# Fitting a nanobody to a bacterial lipoprotein

How does a binder cover a surface where aromatic rings lie among amides, hydroxyls and charges? The rings reward close nonpolar contact, but any polar group buried alongside them gives up its water and needs a new partner. That is the problem posed by our target, a lipoprotein from Alphaproteobacteria.

The target sequence: MNNIVKFPVVLLFVLTGCTETSPEQLKEIYSVSRLSNGSYSAMIEVRENHASQQDKFSQSAFNEICGGPAAITSRTVSAPFNKQTTYTQRTWNPAVGQLVQTASFPVNTPHVRMTYGFECS

The starting nanobody: QVQLVESGGGLVQAGGSLRLSCAASGNIDDIIVMGWYRQTPGSQRELVATIRSEESLDAGNTNYVDSVKGRFTISGDNAKNTVYLQMSSLKPEDTAVYYCNLIKLSPFGDDLIDYWGQGTQVTVSS

Co-folded model of the target and the binder:
Amino acid sequence: MNNIVKFPVVLLFVLTGCTETSPEQLKEIYSVSRLSNGSYSAMIEVRENHASQQDKFSQSAFNEICGGPAAITSRTVSAPFNKQTTYTQRTWNPAVGQLVQTASFPVNTPHVRMTYGFECS
Amino acid sequence: QVQLVESGGGLVQAGGSLRLSCAASGNIDDIIVMGWYRQTPGSQRELVATIRSEESLDAGNTNYVDSVKGRFTISGDNAKNTVYLQMSSLKPEDTAVYYCNLIKLSPFGDDLIDYWGQGTQVTVSS
Repeated sequence: MNNIVKFPVVLLFVLTGCTETSPEQLKEIYSVSRLSNGSYSAMIEVRENHASQQDKFSQSAFNEICGGPAAITSRTVSAPFNKQTTYTQRTWNPAVGQLVQTASFPVNTPHVRMTYGFECS
Repeated sequence: QVQLVESGGGLVQAGGSLRLSCAASGNIDDIIVMGWYRQTPGSQRELVATIRSEESLDAGNTNYVDSVKGRFTISGDNAKNTVYLQMSSLKPEDTAVYYCNLIKLSPFGDDLIDYWGQGTQVTVSS
């Protein structure tokens, strides 16, 4: 009876450090842009309570994007903002023989925007 | 994984009271909402009462289905990872299996995970 709302497989692998995520996918996840001086700008929105842990995963992602060591040259964290979604709970309804909405819950989860500068070696 | 264990059900006369408990164990970080639902044979589970975590959500902490307002009270004990349903002025219509539910954020992104207990029977006799 345990239910899991699934994320795309690509995002899960990035968060766990799985090697199946390509540099092109990582550039999209981090919204990577190349700057005029040849360095890179990256941005990701994460839950506020995960921000202190994010740098390890970001370093690994930037190394993959570079195809070698990356140097993080700057890091900023935004003020918190709420990301609002709705969770729709469904349970089995034997009268109609299918899952039917039982309840709906608003979900507000604090997030921050993390912005990085990095350079490839 | 999360495990939910309900207790406190039983047989009671109309007008009586019962207190249900639901103890949560396992990976219970980032709880969004816990609640009590009830079900009679051949029907869908219905929501009875919910309590929302204050750590991640707004100040509107409890909600009840209209038929139990003023008679049932949901409460929590964060130190014990336990929620309670105090049921008073019980009616035969309250007879059902009562299920504990827990909804939490996954450790990854914004996914939500929904867990259920195995249920406890409440029977209200005339």

Every structure here, and every judgement about binding, is computed rather than measured. Numbering runs sequentially along each chain, not by an antibody scheme. Each variant is built on the best design so far, the incumbent, and compared with it.

## Y115P

Binder Tyr115, in CDR3, only grazes target Asn2. Is proline here predicted to strengthen or weaken the complex?

It weakens it greatly: the model finds no dependable binding position. So faint a contact hardly explains this. Proline lacks a backbone NH and may distort the end of the loop. The starting design stays.

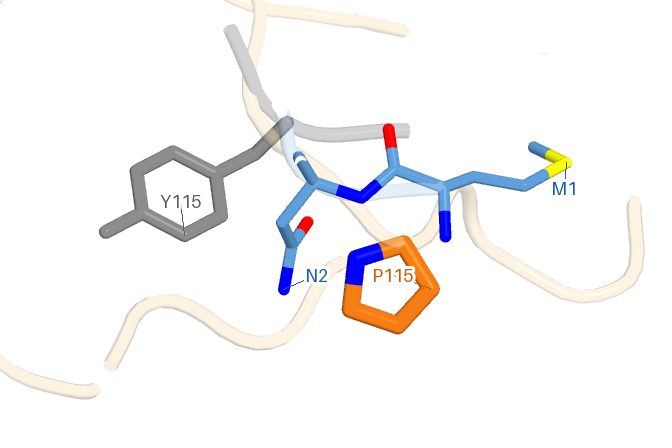
Y115P laid onto the earlier pose near target Met1 and Asn2, with the old side chain gray, the new one orange and target residues blue. These views use one predicted model apiece and draw its polar contacts as dashes; the text follows the consensus of the predictions, so the two can differ.

## D114N

Binder Asp114 hydrogen-bonds to target Tyr87 and Gln89, rests against Tyr87, and meets target Asn3 backbone to backbone. Is predicted binding gained or reduced with asparagine?

Sharply reduced, and the variant cannot be placed with confidence. Asparagine keeps the shape but loses the charge and turns an acceptor into a donor, which may upset this particular network. We keep the incumbent.

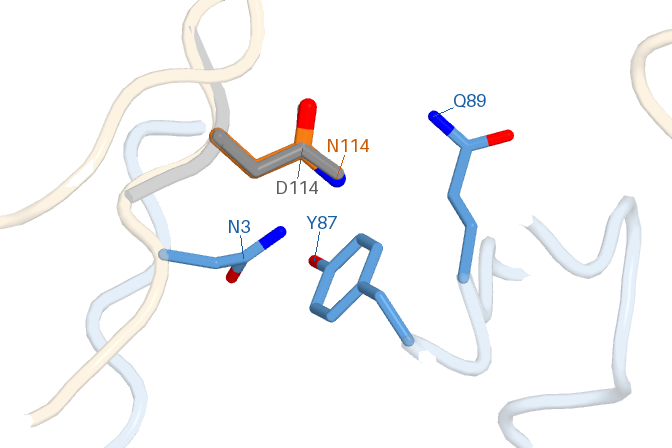
D114N laid onto the earlier pose, with target Asn3, Tyr87 and Gln89.

## D110T + D114G + Y115K

Binder Asp110 forms a salt bridge with target Lys83 and a hydrogen bond with target His111. It changes along with its CDR3 neighbours Asp114 and Tyr115. Would this hurt the modelled grip?

Yes, badly, leaving no reliable arrangement. Threonine cannot form the salt bridge and glycine has no side chain to offer target Gln89, but we cannot apportion blame among the replacements. None is kept.

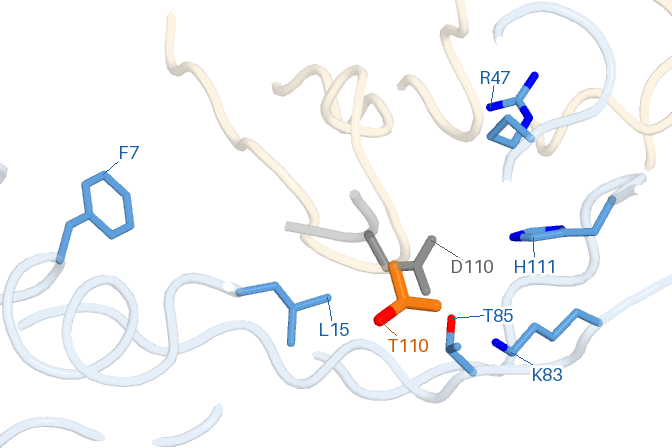
D110T, with target residues including Lys83, Thr85 and His111.

## R52Y + I103V + L105I

Binder Arg52, in CDR2, hydrogen-bonds to the backbone of target Pro106. In CDR3, Ile103 touches target Tyr87 and Phe105, and Leu105 lies against target Arg47. Do these replacements favour or disfavour predicted binding?

They strongly disfavour it, and no trustworthy complex emerges. Losing arginine's hydrogen bond could be responsible, as could reshaping either aliphatic contact. The incumbent stands.

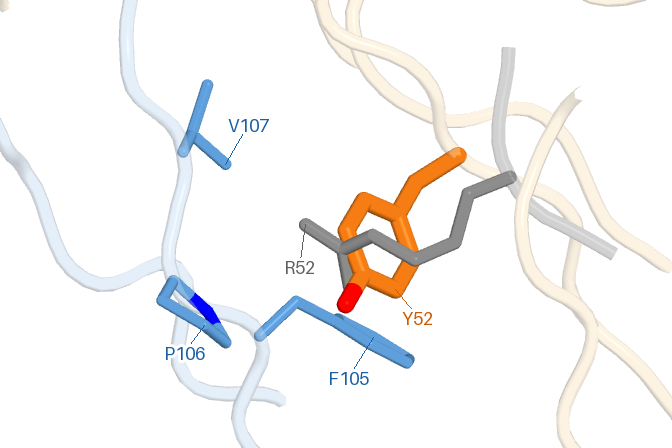
R52Y, with target Phe105, Pro106 and Val107.

## T50E

Binder Thr50, in CDR2, sits against the ring of target Phe105. Would you expect glutamate to hurt or help?

It hurts severely in the prediction, which settles on no clear placement. A carboxylate pressed against a nonpolar ring probably sheds water without compensation. Threonine stays.

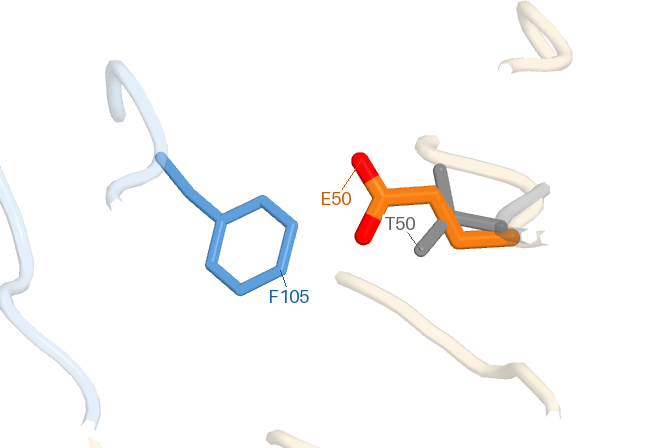
T50E laid onto the earlier pose, beside target Phe105.

## L105P + S106G + L112I

In CDR3, Leu105 touches target Arg47, the backbone of Ser106 hydrogen-bonds to that arginine, and Leu112 rests on target Tyr87. Do the replacements strengthen or weaken the computed complex?

They strengthen it, and the binder shifts. Its Pro105 now meets target Arg47, His50 and Tyr87, while Gly106 gives up the hydrogen bond and just brushes His50. Ile112 reaches target Gln89 as well as Tyr87. In CDR1, Asp30 gains a hydrogen bond to target His50, and Ile32 moves from target Val107 to Tyr87.

A rigid proline beside a flexible glycine may permit a better-fitting turn, though no replacement is tested alone. This variant becomes the incumbent.

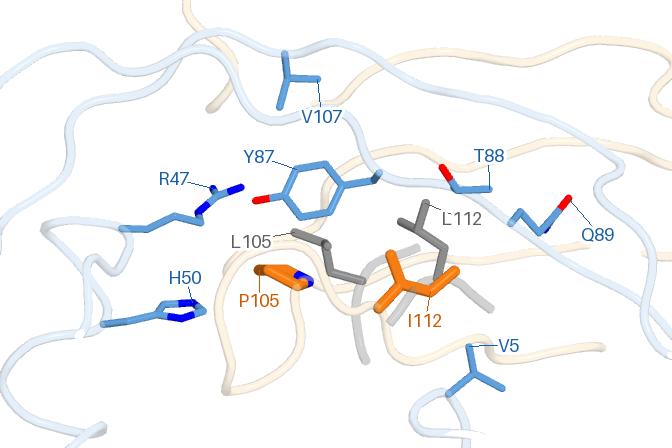
L112I and L105P, with target residues including Arg47, His50, Tyr87 and Gln89.

## G109S

Binder Gly109, in CDR3, passes lightly by target Glu45, Thr85 and Tyr87. Does serine bring a gain or a reduction in predicted binding?

A reduction. Serine makes the same marginal contacts, while binder Trp116 loses touch with target Gln89. The hydroxyl apparently finds no partner, although the contacts leave the cause unclear. Glycine stays.

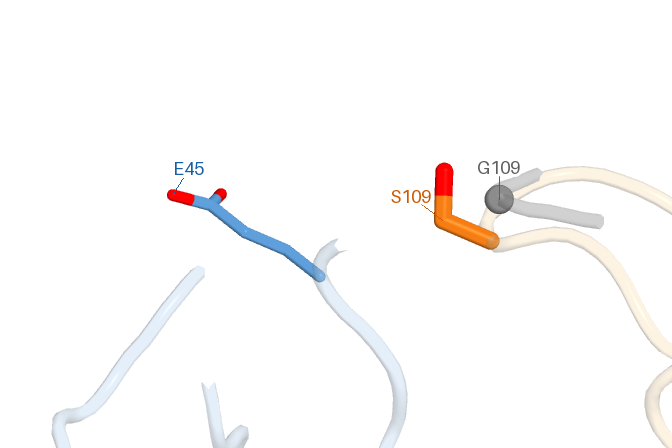
G109S, near target Glu45.

## D30L + I32W

Binder Asp30 forms a salt bridge with target Arg47 and hydrogen-bonds to target Asn49 and His50. Its CDR1 neighbour Ile32 leans on target Tyr87. Would these larger, nonpolar side chains hurt the predicted hold?

Yes, greatly; the model no longer docks the binder convincingly. Leucine can make none of aspartate's polar bonds, and tryptophan may crowd the tyrosine. Either could suffice, and both are dropped.

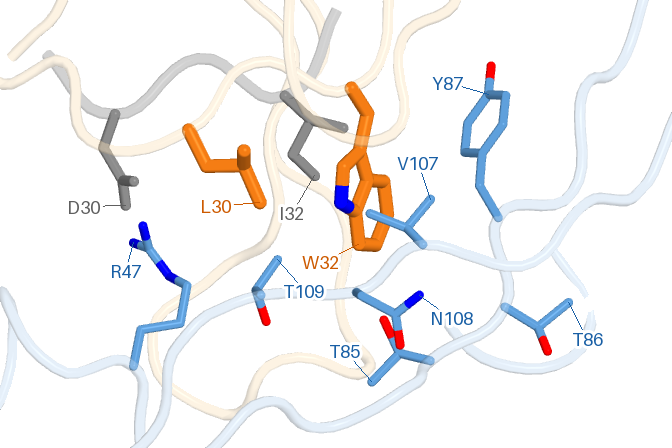
D30L and I32W, with target residues including Arg47, Tyr87 and Val107.

## L57P

Binder Leu57, in CDR2, has no consistent contact with the target. Does proline favour or disfavour modelled binding?

It heavily disfavours it, with no secure binding position. No lost contact accounts for this. Perhaps proline bends the loop that presents binder Thr50 and Arg52. The incumbent remains.

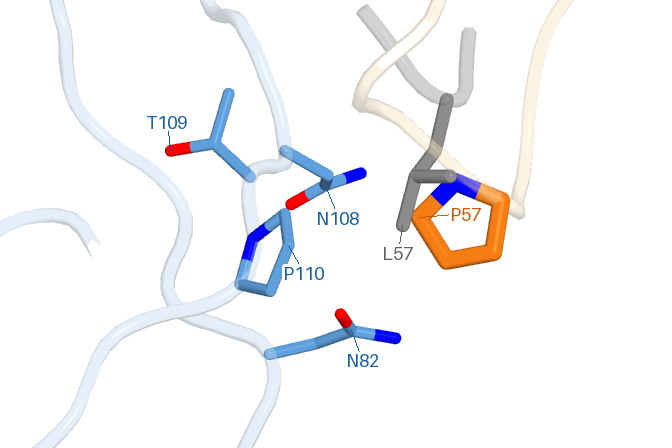
L57P, with target Asn82, Asn108, Thr109 and Pro110.

## P107W + D114N

Binder Pro107, in CDR3, touches target Phe57, and its backbone hydrogen-bonds to target Gln54. Binder Asp114 now hydrogen-bonds only to target Gln89. Is this pair predicted to hurt or help?

It helps, and the binder shifts again. Trp107 keeps the backbone bond and spreads across target His50, Gln53, Gln54 and Phe57, all helical residues. Asn114 keeps the bond to Gln89. In the framework, Arg45 gains a backbone hydrogen bond to target Thr91, while Tyr37 loses its bond to Gln89.

The broad indole is a plausible source of the gain, but it is not isolated. Why is D114N acceptable now? Possibly because the earlier network has dwindled to a bond that an amide can also make. Both replacements enter the incumbent.

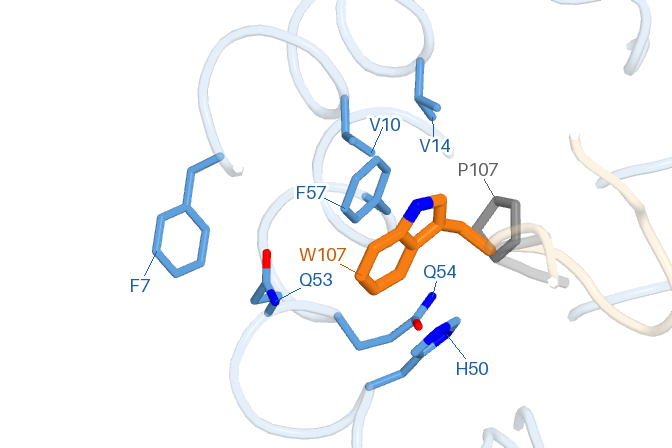
P107W, with target residues including His50, Gln53, Gln54 and Phe57.

## N101F + D110N + I112Y

In CDR3, Asn101 hydrogen-bonds to target Gln89, Asp110 skims target Thr85, Thr86 and Tyr87, and Ile112 contacts target Tyr87 and Gln89. Will the predicted complex be stronger or weaker?

Much weaker, despite new contacts. Binder Phe101 meets target Gln89 and Phe105, Asn110 rests on target Thr85, and Tyr112 hydrogen-bonds to Thr85 while touching target Tyr87 and Val107. But the binder moves, losing the bond from position 101, the Asp30 salt bridge and the Arg45 backbone bond. The added rings may push it out of register. Nothing is carried forward.

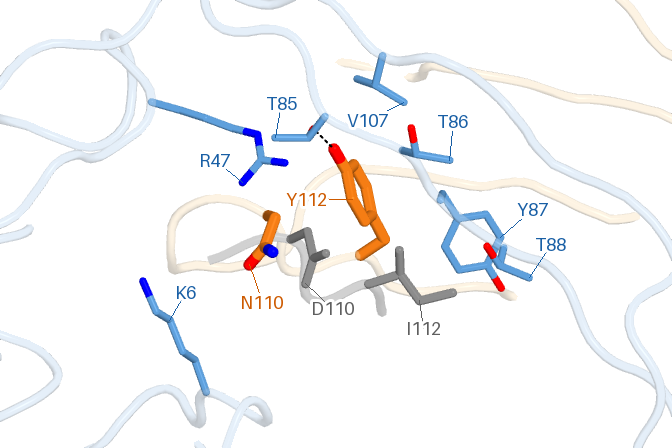
I112Y and D110N, with target residues including Thr85, Tyr87 and Val107.

## F108A

Binder Phe108, in CDR3, nestles among target Leu26, Ile29, Tyr30, Phe57 and Ala61. Is computed binding gained or reduced with alanine?

Reduced. Alanine scarcely reaches Ile29. Binder Trp107 moves toward target Leu26, Ile29 and Tyr30, giving up His50, Gln53 and its backbone bond to Gln54. It seems that one ring cannot serve both patches, and we retain Phe108.

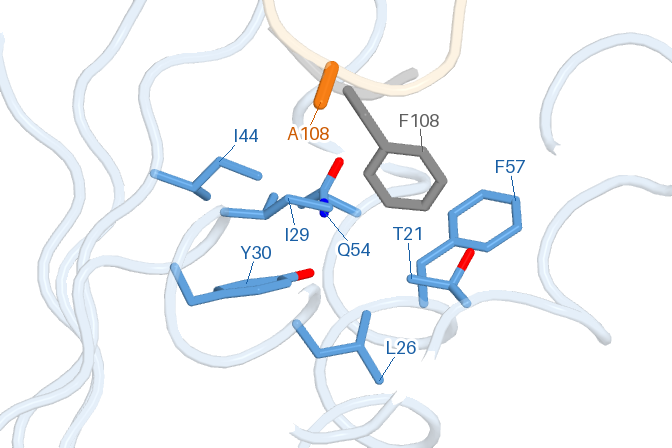
F108A, with target residues including Leu26, Ile29, Tyr30 and Phe57.

## P105E + W107I + D111W

Binder Pro105 contacts target Arg47, His50 and Tyr87, Trp107 covers the helix from target His50 to Phe57, and Asp111 lightly touches target Thr21 and Tyr87. Would replacing them hurt the expected grip?

Yes, by a large margin. Glu105 gains a salt bridge with Arg47 but loses His50 and Tyr87, Ile107 keeps only Phe57, and Trp111 finds target Leu12. The binder shifts, and its Phe108 leaves Phe57. The new ion pair evidently does not repay the combined losses, so the incumbent holds.

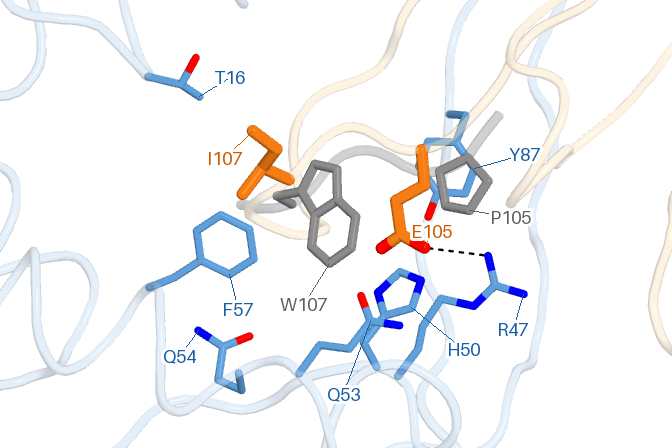
W107I and P105E, with target residues including Arg47, His50, Phe57 and Tyr87.

## G109A

Binder Gly109 now lies at the edge of target Ile29 and Ile44. Does alanine favour or disfavour predicted binding?

It does neither appreciably. Alanine just grazes Ile44, so a methyl seems to fit without contributing much. Serine fared worse, though in an earlier design. Glycine is retained.

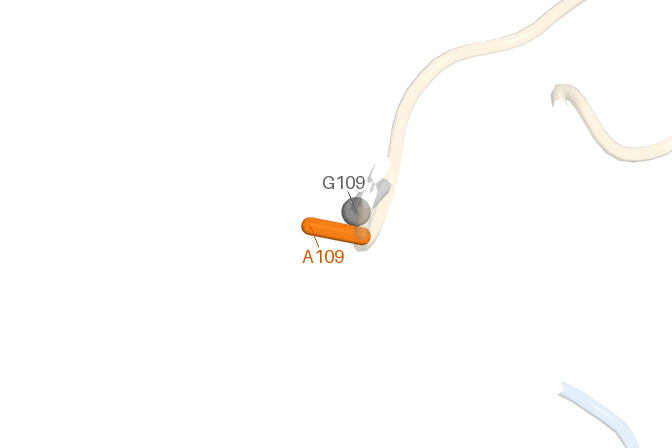
G109A, with no target residue close enough to be drawn.

## N114L

Binder Asn114 hydrogen-bonds to target Gln89. Should leucine hurt or help in the model?

It hurts greatly, and no credible complex forms. Leucine is similar in size but its side chain cannot hydrogen-bond, which suggests that the polar tip matters here. Asparagine stays.

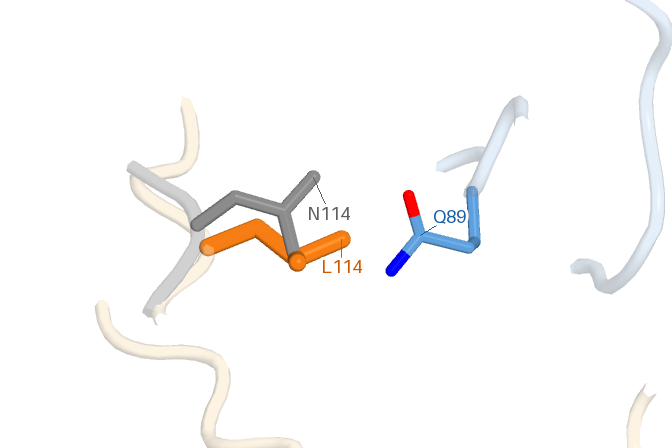
N114L laid onto the earlier pose, beside target Gln89.

## I112T

Binder Ile112 lies against target Tyr87 and Gln89. Does threonine strengthen or weaken the predicted complex?

It strengthens it. Thr112 keeps the Tyr87 contact and withdraws from Gln89. No new bond explains the gain; a smaller, more polar side chain may simply suit the glutamine's surroundings. This variant is the new incumbent.

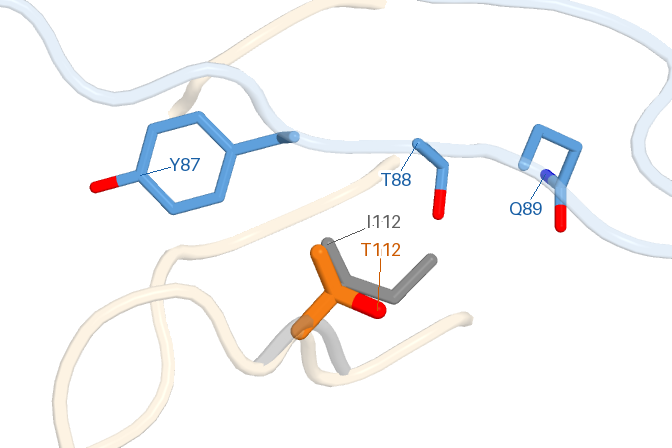
I112T, with target Tyr87, Thr88 and Gln89.

## D30E + N114Q

Binder Asp30 engages target Arg47, Asn49 and His50, and Asn114 bonds to target Gln89. Each replacement adds a methylene. Is predicted binding gained or reduced?

Greatly reduced. Glu30 keeps the bonds to Asn49 and His50 but loses the salt bridge, and Gln114 merely brushes target Thr88, Gln89 and Arg90. Framework Gln44 also loses its hydrogen bonds to target Thr91 and Val100. Reach seems to matter as much as chemistry, though we cannot separate the two replacements. Neither is kept.

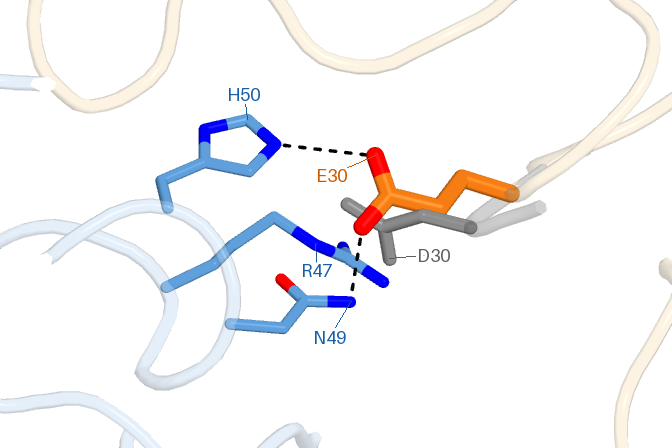
D30E, with target Arg47, Asn49 and His50.

## The resulting design

The best design carries L105P + S106G + P107W + L112T + D114N, all in CDR3. It is predicted to bind far better than the start, with a confidently modelled interface.

Its sequence: QVQLVESGGGLVQAGGSLRLSCAASGNIDDIIVMGWYRQTPGSQRELVATIRSEESLDAGNTNYVDSVKGRFTISGDNAKNTVYLQMSSLKPEDTAVYYCNLIKPGWFGDDTINYWGQGTQVTVSS

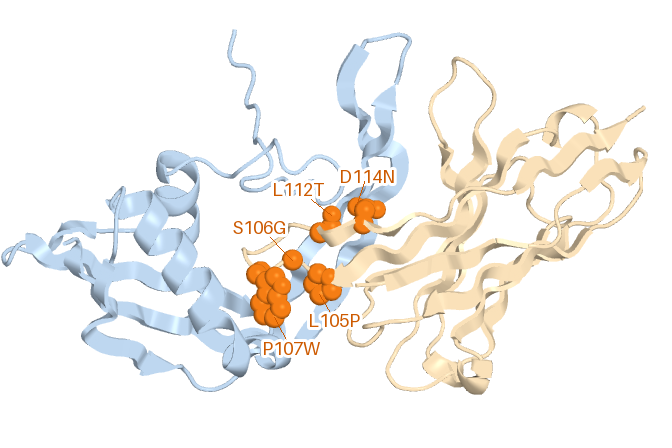
The whole final complex, target pale blue and binder pale orange, with side chains that differ from the start as orange spheres.

## What does this target want?

Against the target's helices, the predictions favour large aromatics: binder Trp107 along target His50 to Phe57, and Phe108 against target Ile29, Tyr30 and Phe57. These follow a Pro105-Gly106 turn, whose proline touches target Arg47, His50 and Tyr87.

Along the strands, they favour modest, uncharged side chains. Binder Val33, Thr50 and Ile103 cover target Phe105, while Ile32 and Thr112 meet target Tyr87.

For polar partners, they favour short reach: binder Asp30 at target Arg47, and Asn101 and Asn114 at target Gln89. Binder Arg52 bonds to the backbone of target Pro106, and framework Gln44, Arg45 and Trp116 hold the strand around target Thr91, though none of these is varied alone.

The predictions argue against an acid at binder position 50, proline at 57 or 115, alanine at 108 and leucine at 114. With less certainty, because the replacements come in groups, they also discourage longer side chains at 30 and 114 and bulky rings at 32, 101 and 112.